What a small acidic domain asks of a nanobody

The most distinctive residue of this site is a tyrosine, its only aromatic side chain, set among a run of aspartates. The target is a DUF4333 domain-containing protein from Actinomycetes, and the binder is a nanobody. Nothing here was measured in a laboratory: the structures were computed, and each effect was called from a prediction model's own scoring of the interface.

Target sequence: MSADSLEDQLADALEKDVGQRPDKVECSGDLEGEVGAEQRCSLTAGPDELGVDVTVTEVDGTDVDFDYVVDQMP
Starting nanobody, numbered sequentially along the chain: EVQLVESGGGLVQAGGSLRLFCAASGFKVRYLDMAWLRQAPGKRREWVALIDNRGRTYYADSVKDRFTISRDNAKNTVSLQMNSLKPEDTAIYFCARYWFRRIDLWGQGTQVTVSS

Predicted structure:
Amino acid sequence: MSADSLEDQLADALEKDVGQRPDKVECSGDLEGEVGAEQRCSLTAGPDELGVDVTVTEVDGTDVDFDYVVDQMP
Amino acid sequence: EVQLVESGGGLVQAGGSLRLFCAASGFKVRYLDMAWLRQAPGKRREWVALIDNRGRTYYADSVKDRFTISRDNAKNTVSLQMNSLKPEDTAIYFCARYWFRRIDLWGQGTQVTVSS
């Protein structure tokens, strides 16, 4: 999964799961299509920025499912 | 669309126990830091307990070892078990969520009254 696709999918997931879409999502790189693969992203909302750890939970062909944990404490 | 609703408050004798519940809708509690705060008449709101999005728990000194915060991701609820209650615990208890290091959502609160 490309970084751009991950950024979009993570923003969509946050809107669904949190009820708010961040102003910006930036990921450090692509997310490999392998269970347990990890990627680091950041979220921006106004002046604030938080990190996010992304982990692949399931792979079905080209479909990659992931979970995430948002760093709420620096 | 996002909402928190507290329940489980009531009148209890000192030394008793009570369990509060917080039901969330429009978002999933597993992704956020969740907290209980309380406000006694004439006092500022004070922090009581927090469960972070990794499951770690934190308590104010005044309630430590007496109160337990927990989260049920399947039911999308947060609860506060309150044991060894004291009259000083009398307050309106609020469930809150943290987003971007700030509380951005409160419930309406549930009254807890501890009689001597």
């Amino acid at each position: 999964m490309s970084a751009d696709s991950l950024e979009d999918q993570l923003a969509d997931a946050l809107e669904k799961d949190v009820g708010q879409r961040p102003d910006k999502v930036e990921c450090s790189g692509d997310l490999e299509g392998e269970v347990g693969a990890e990627q680091r992203c950041s979220l921006t909302a106004g002046p604030d920025e938080l990190g996010v750890d992304v982990t692949v939970t399931e792979v079905d062909g080209t479909d990659v499912d992931f979970d995430y944990v948002v760093d709420q404490m620096p | 669309e996002v909402q928190l609703v507290e329940s489980g408050g009531g009148l209890v004798q000192a030394g008793g126990s009570l369990r509060l519940f917080c039901a969330a809708s429009g978002f999933k509690v597993r992704y956020l830091d969740m907290a209980w705060l309380r406000q006694a008449p004439g006092k500022r709101r004070e922090w009581v307990a927090l469960i972070d999005n990794r499951g770690r728990t934190y308590y104010a000194d005044s309630v430590k070892d007496r109160f337990t915060i927990s989260r049920d991701n399947a039911k999308n609820t947060v609860s506060l078990q309150m044991n060894s209650l004291k009259p000083e615990d009398t307050a309106i208890y609020f469930c809150a969520r943290y987003w971007f290091r700030r509380i951005d959502l409160w419930g309406q609160g549930t009254q807890v009254t501890v009689s001597s």

That tyrosine is the target's Tyr68. Around it lay the target's Asp17, Asp53, Asp67 and Asp71, with Asp48 further along and a non-polar patch of Val18, Leu43, Ala45, Leu50 and Val70. The starting nanobody met the acids with Lys28, Arg30 and Arg54, and laid the aromatic residues of its third loop, Trp99 and Phe100, over the non-polar patch. Each variant below was built on the best design so far.

We began in the third loop, with phenylalanine 100 to tyrosine. The binder's Phe100 rested on the target's Leu43, Thr44, Ala45, Asp48 and Leu50. Phenylalanine 100 to tyrosine and predicted binding to the target: downward. The best design so far stayed as it was. The model could not place this variant with confidence, so there were no new contacts to read, and the old ones do not explain why one added hydroxyl should have cost so much.

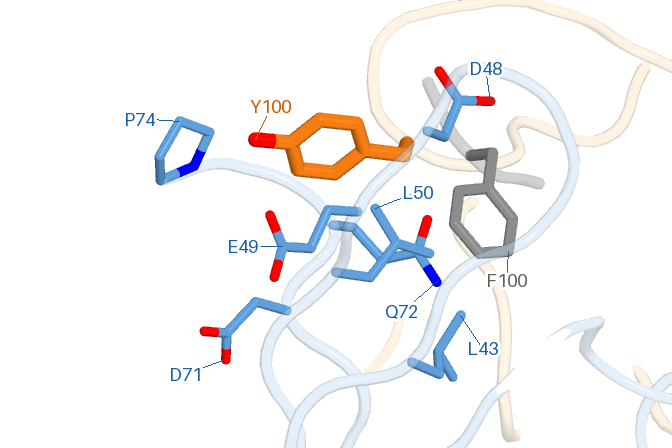
Close-up of phenylalanine 100 to tyrosine, old side chain in gray, new one in orange, and target residues including Leu43, Asp48, Leu50 and Gln72 in blue. In every panel, a dashed line is a polar contact in that particular model; only those that persist from model to model count as bonds in the text.

The next variant carried two substitutions, leucine 32 to isoleucine and arginine 97 to lysine. Leu32, in the first loop, lay against the target's Val18, and the side chain of Arg97 hydrogen-bonded to the backbone of that same valine. Predicted binding strength for the double variant seemed lower than for the best design so far, which was kept. No trustworthy placement came back. Both substitutions altered the shape of side chains meeting Val18, which may have mattered, but the two effects cannot be separated.

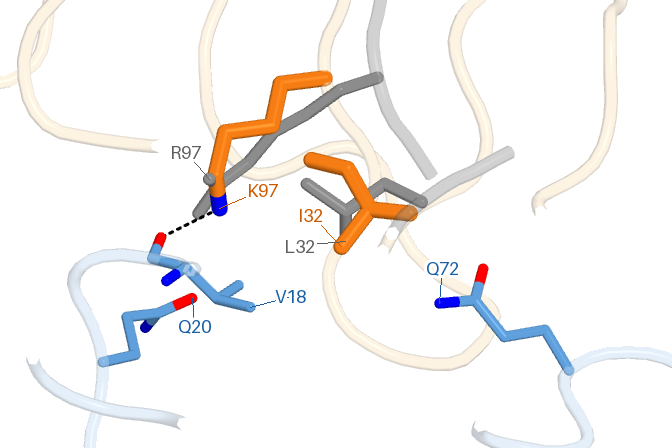
Close-up of leucine 32 to isoleucine and arginine 97 to lysine, with the target's Val18, Gln20 and Gln72.

Another change was made to the third loop: arginine 101 to valine. Arg101 had been resting on the target's Pro74, close to the end of the chain. The predicted outcome for binding was a decline, and the substitution was not carried forward. The model gave no reliable position for Val101. Valine is shorter and uncharged, so a plausible reason is the loss of a long, positive side chain beside an acidic surface.

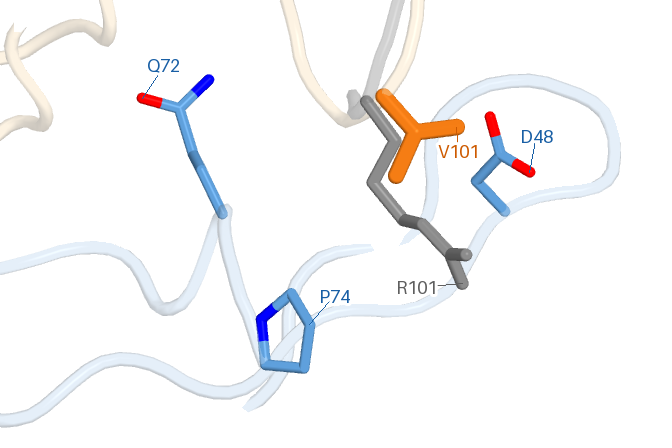
Close-up of arginine 101 to valine, with the target's Asp48, Gln72 and Pro74.

We then turned to the first loop and tyrosine 31 to serine. Tyr31 lay against the target's Asp17 and Tyr68 and hydrogen-bonded to Asp67. Relative to the best design so far, serine was predicted to make the interaction with the target weaker, and Tyr31 stayed. The variant's pose was too uncertain for its contacts to be read. Serine is probably too small to cover the surface that tyrosine had covered.

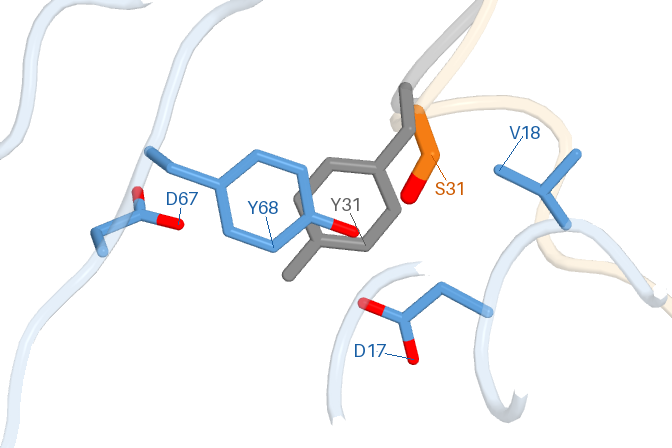
Close-up of tyrosine 31 to serine, with the target's Asp17, Val18, Asp67 and Tyr68.

A second pair followed: aspartate 33 to proline and arginine 54 to aspartate. Asp33 sat against the target's Gln72. Arg54, in the second loop, formed salt bridges with Asp53 and Asp71 and lay along Val69. Predicted binding with this pair worsened, and neither substitution was kept. Again no dependable pose emerged. Aspartate at 54 would put a negative charge before two others, a likely source of repulsion, though proline 33 may have contributed as well.

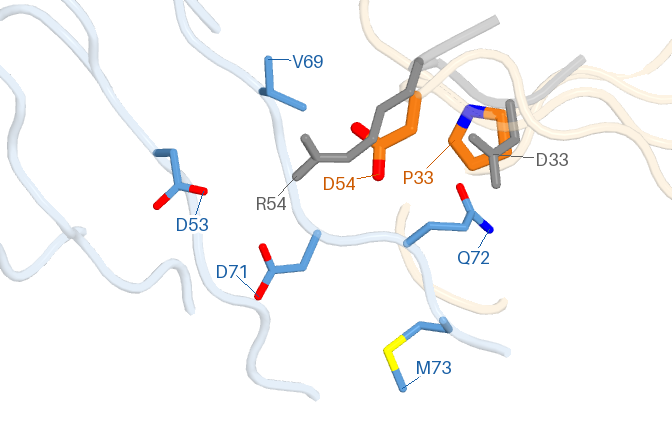
Close-up of aspartate 33 to proline and arginine 54 to aspartate, with the target's Asp53, Val69, Asp71, Gln72 and Met73.

The next variant joined tyrosine 31 to tryptophan with arginine 102 to histidine. Tyr31 still had its contacts with Asp17 and Tyr68 and its hydrogen bond to Asp67, while Arg102 made only slight contact with the target's Asp48. Tyrosine 31 to tryptophan with arginine 102 to histidine, and predicted binding to the target: downward. The best design so far was unchanged. The model did not settle on a pose. Tryptophan is bulkier than tyrosine, and histidine usually carries less positive charge than arginine; either could have hurt, and nothing here tells us which.

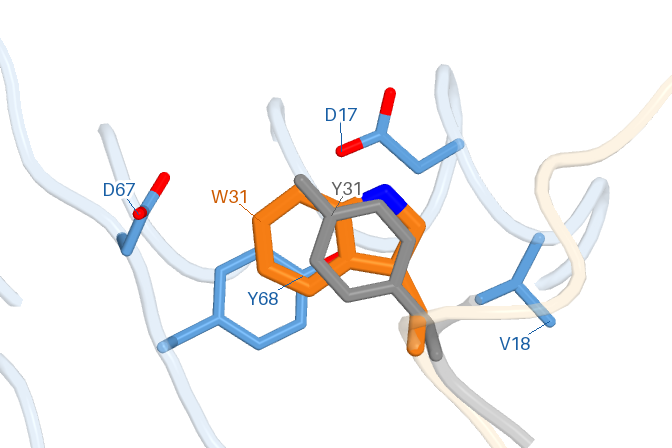
Close-up of tyrosine 31 to tryptophan, with the target's Asp17, Val18, Asp67 and Tyr68.

Position 31 came up again, now as tyrosine 31 to phenylalanine together with tryptophan 99 to tyrosine. Tyr31 had the contacts just described. Trp99 rested on the target's Val18 and Val70 and hydrogen-bonded to Gln20. Predicted binding strength for this variant seemed higher than for the best design so far, and both substitutions were carried forward. Phe31 kept Asp17 and Tyr68 but gave up the bond to Asp67. Tyr99 touched Val18, Gln20 and Ala45. Nearby, the backbones of Asp33 and Phe100 each gained a hydrogen bond to Gln72. A smaller ring at 99 may have let the loop settle closer, but the pair was tested only together, so the credit stays shared.

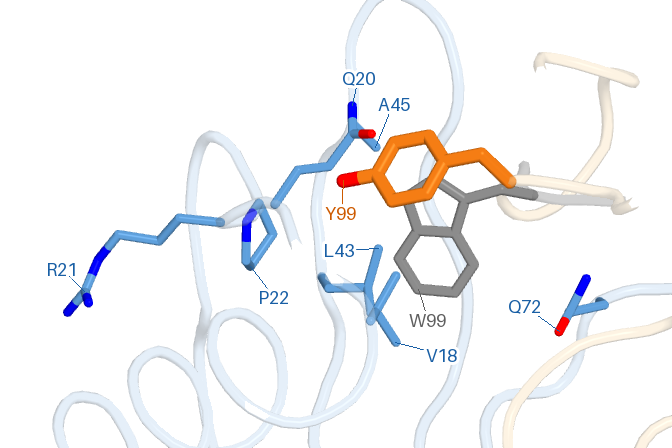
Close-up of tryptophan 99 to tyrosine, with the target's Val18, Gln20, Leu43, Ala45 and Gln72.

From this new best design came phenylalanine 31 to histidine with arginine 54 to lysine. Phe31 lay on Asp17 and Tyr68; Arg54 held its salt bridges to Asp53 and Asp71 and its contact with Val69. The predicted outcome for binding was a decline, so both were set aside. His31 kept its neighbors and added hydrogen bonds to Asp17 and Tyr68. Lys54 kept only Val69, and the backbone hydrogen bonds from Asp33 and Tyr98 to Gln72 disappeared. The lost salt bridges are a reasonable suspect, though histidine 31 cannot be cleared.

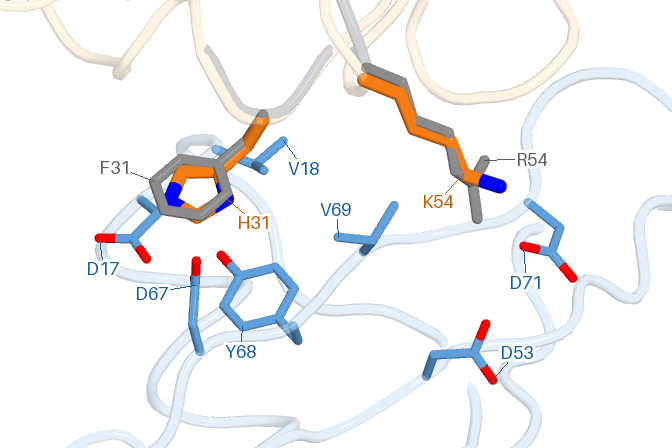
Close-up of phenylalanine 31 to histidine and arginine 54 to lysine, with the target's Asp17, Asp53, Tyr68, Val69 and Asp71.

Next came phenylalanine 31 to lysine alone, replacing the ring that rested on Asp17 and Tyr68. Relative to the best design so far, lysine was predicted to make the interaction neither stronger nor weaker, and Phe31 was retained. Lys31 still covered both residues, formed a salt bridge with Asp67 and hydrogen-bonded through its side chain to the backbone of Tyr68. The new charge pairing may simply have offset the loss of the aromatic ring.

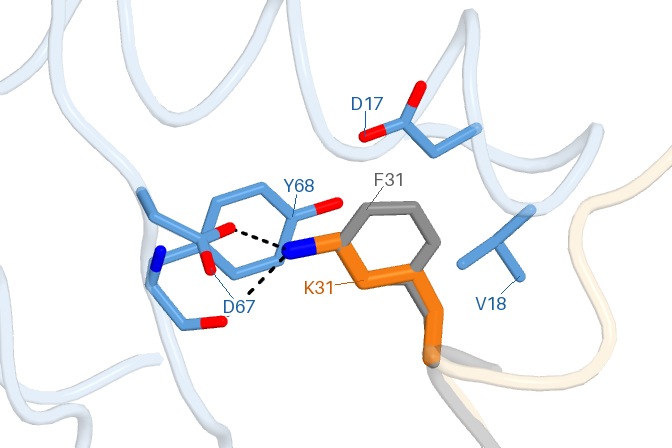
Close-up of phenylalanine 31 to lysine, with the target's Asp17, Val18, Asp67 and Tyr68.

In the second loop we looked at asparagine 53 to serine. The side chain of Asn53 hydrogen-bonded to the backbone of the target's Val70. Predicted binding with serine 53 worsened, and asparagine remained. Yet Ser53 made the same hydrogen bond, so the listed contacts do not account for the result. Serine's shorter side chain may fill the space less well.

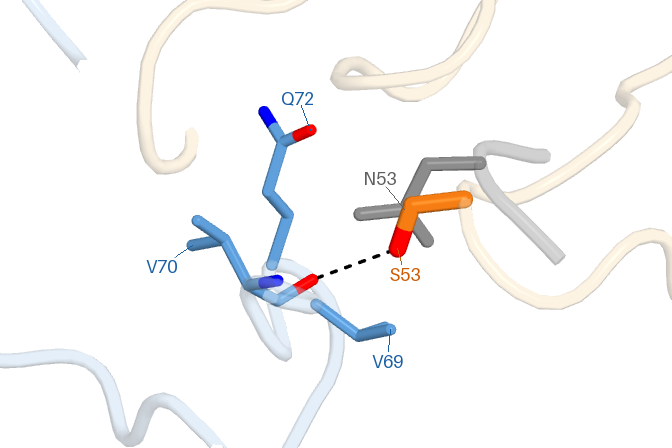
Close-up of asparagine 53 to serine, with the target's Val69, Val70 and Gln72.

Phenylalanine 100 to tyrosine was then tried again, this time beside Phe31 and Tyr99. Phe100 now touched Leu43, Ala45, Leu50, Val70 and Gln72, with a hydrogen bond from its own backbone to Gln72. Phenylalanine 100 to tyrosine and predicted binding to the target: upward. It was carried forward. Tyr100 showed exactly the same contacts, so they do not explain the gain. What differed from the earlier attempt was the surroundings, and the same substitution can evidently be scored differently when its neighbors change.

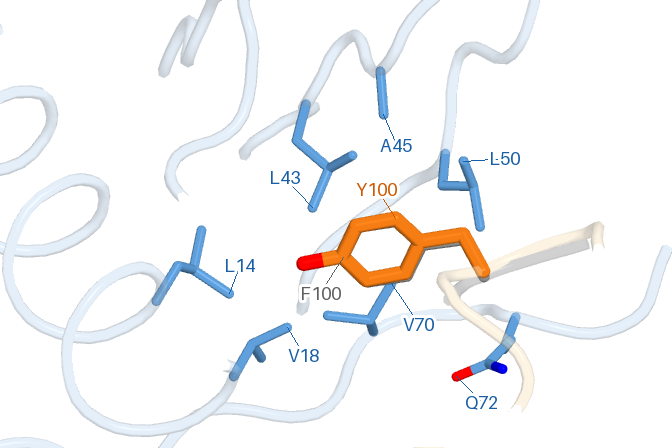
Close-up of phenylalanine 100 to tyrosine in the updated design, with the target's Leu43, Ala45, Leu50, Val70 and Gln72.

Two positions earlier in the loop, the substitution was tyrosine 98 to serine. Tyr98 contacted the target through its backbone, which hydrogen-bonded to Gln72. Predicted binding strength for the serine variant seemed far lower than for the best design so far, and it was dropped. No confident arrangement was returned. Because that hydrogen bond came from the backbone, the side chain perhaps mattered indirectly, its large ring helping to hold the loop in shape.

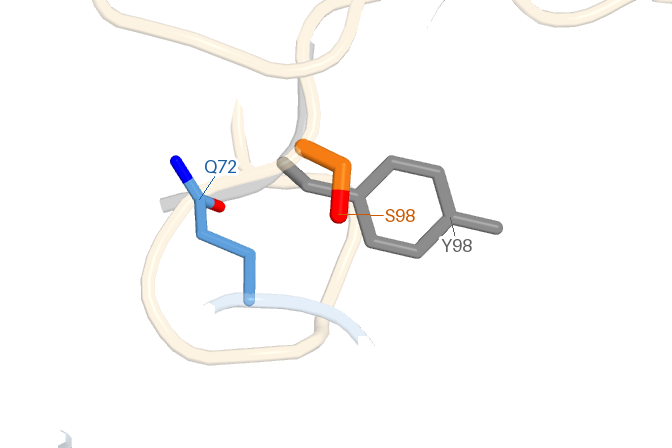
Close-up of tyrosine 98 to serine, with the target's Gln72.

A change was then made at the edge of the first loop: glycine 26 to leucine. Gly26 only grazed the target's Val18 and Gly19. The predicted outcome for binding was no change, and glycine was kept. Leu26 made no more than a faint contact with Gly19. The position seems too marginal for added bulk to matter.

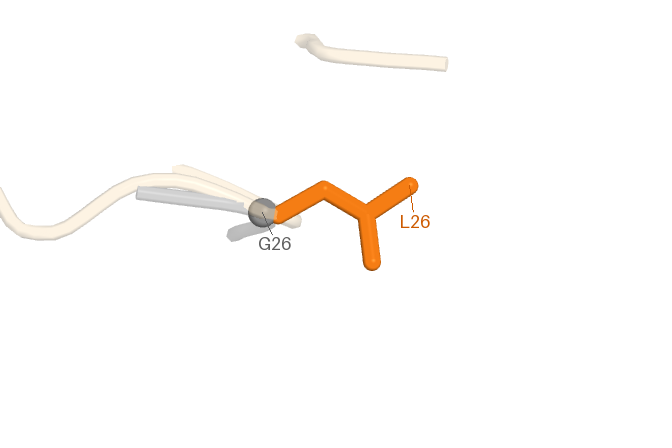
Close-up of glycine 26 to leucine, where no target residue lies close enough to be drawn.

We returned to position 98 with tyrosine 98 to asparagine, the old residue again offering its backbone to Gln72. Relative to the best design so far, asparagine was predicted to make the interaction weaker, and Tyr98 held its place. The backbone hydrogen bond survived in this variant. Its survival fits the idea that the missing aromatic ring, rather than the bond itself, was the problem.

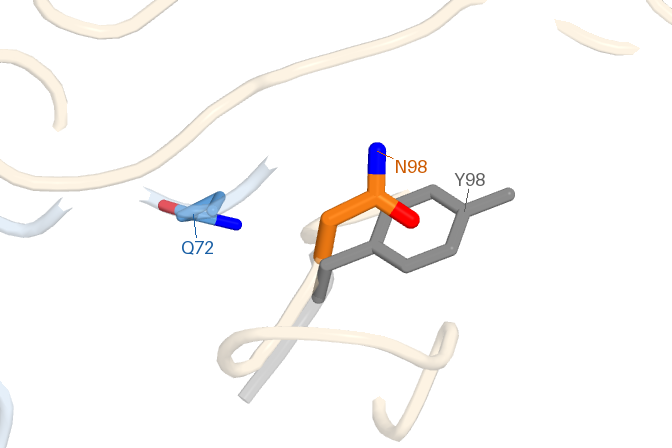
Close-up of tyrosine 98 to asparagine, with the target's Gln72.

Then came arginine 101 to leucine with aspartate 104 to alanine. By this stage Arg101 rested on Asp48 and Leu50, and its side chain hydrogen-bonded to the backbone of Gln72. Asp104 had only a faint contact with Gln20. Predicted binding with this pair worsened greatly, and neither was adopted. Leu101 still lay on Asp48 and Leu50 but had lost the hydrogen bond, and Ala104 had no lasting contact. Losing arginine's charge and polarity beside Asp48 is a likely part of the cost, but the share due to position 104 is unknown.

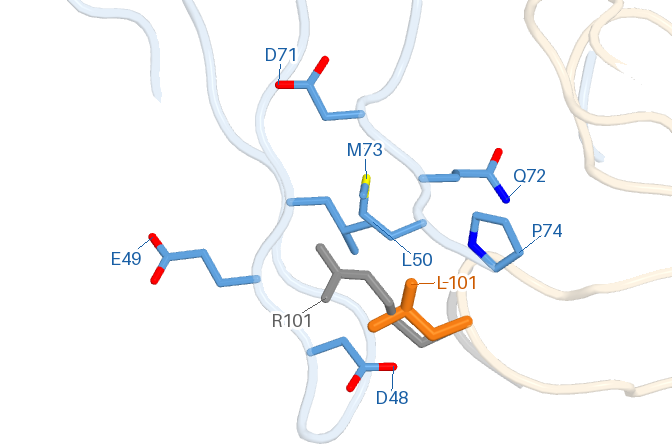
Close-up of arginine 101 to leucine, with the target's Asp48, Leu50, Gln72 and Pro74.

At position 100 we next examined tyrosine 100 to methionine. Tyr100 covered Leu43, Ala45, Leu50, Val70 and Gln72, and its backbone hydrogen-bonded to Gln72. Tyrosine 100 to methionine and predicted binding to the target: sharply downward. Tyr100 stayed. Met100 kept the backbone bond and its contacts with Leu43, Ala45 and Leu50, but lost those with Val70 and Gln72, while neighboring Tyr99 let go of Ala45. A flexible, non-aromatic chain probably covers this patch less fully than a broad ring.

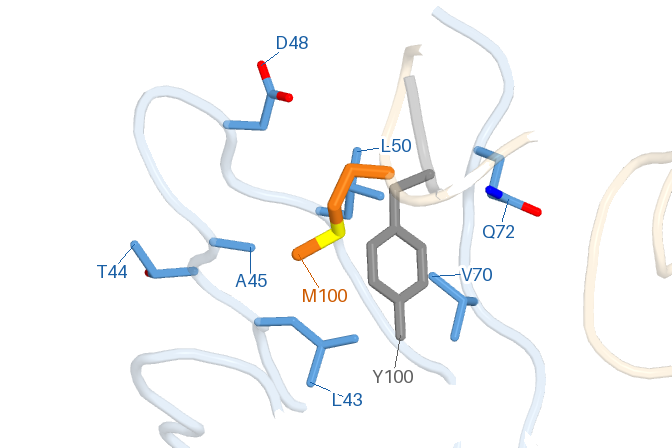
Close-up of tyrosine 100 to methionine, with the target's Leu43, Ala45, Leu50, Val70 and Gln72.

Back in the first loop, the substitution was aspartate 33 to asparagine. Asp33 lay against Gln72 and hydrogen-bonded to it through its own backbone. Predicted binding strength for the asparagine variant seemed higher than for the best design so far, and the substitution was carried forward. Asn33 stayed against Gln72, but now its side chain hydrogen-bonded to the backbone of Gln72, and the binder's Tyr58 came to rest on Pro74. Removing a negative charge from a binder facing so many acids probably helped.

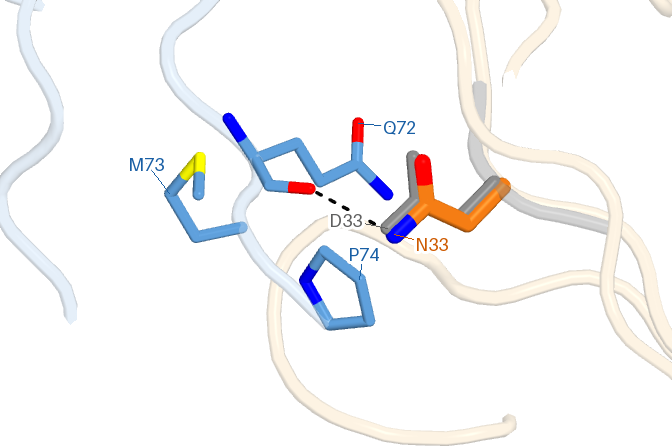
Close-up of aspartate 33 to asparagine, with the target's Gln72, Met73 and Pro74.

That variant was the best design overall. It differed from the start at four positions, Phe31, Asn33, Tyr99 and Tyr100, and was predicted to bind far better, with moderate confidence in the modelled interface.

Final nanobody: EVQLVESGGGLVQAGGSLRLFCAASGFKVRFLNMAWLRQAPGKRREWVALIDNRGRTYYADSVKDRFTISRDNAKNTVSLQMNSLKPEDTAIYFCARYYYRRIDLWGQGTQVTVSS

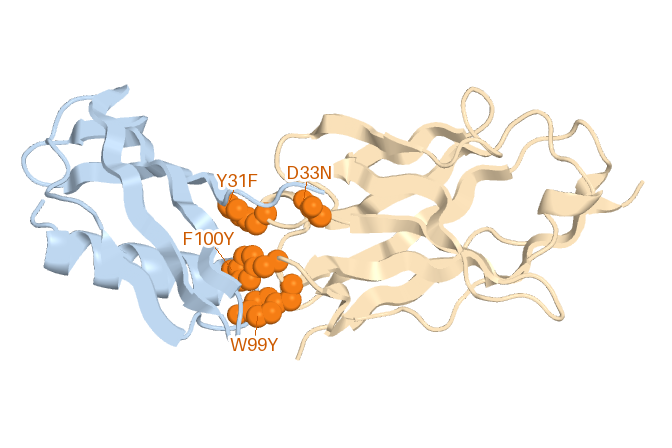
The whole final complex, with the target in pale blue, the binder in pale orange, and the side chains that differ from the start as orange spheres.

So what does this target want from a binder? The predictions favor a broad aromatic residue at 100 over the patch of Leu43, Ala45, Leu50 and Val70; tyrosine did best there, but only once its surroundings had changed. They favor keeping tyrosine at 98, where both smaller replacements lost ground. At 99 tyrosine served well, though its benefit was never separated from that of Phe31. Position 31 wants a side chain large enough to cover Asp17 and Tyr68: phenylalanine and lysine scored alike, while serine fell short.

Against the acids, the predictions favor arginine at 101, near Asp48, and at 54, near Asp71, although part of that evidence comes from paired substitutions. Asparagine suits 33, facing Gln72, and 53, facing Val70. What to avoid is negative charge turned toward the target's aspartates, and small or flexible side chains where an aromatic ring covers the surface. And a substitution that fails in one setting may deserve another look once its neighbors have changed.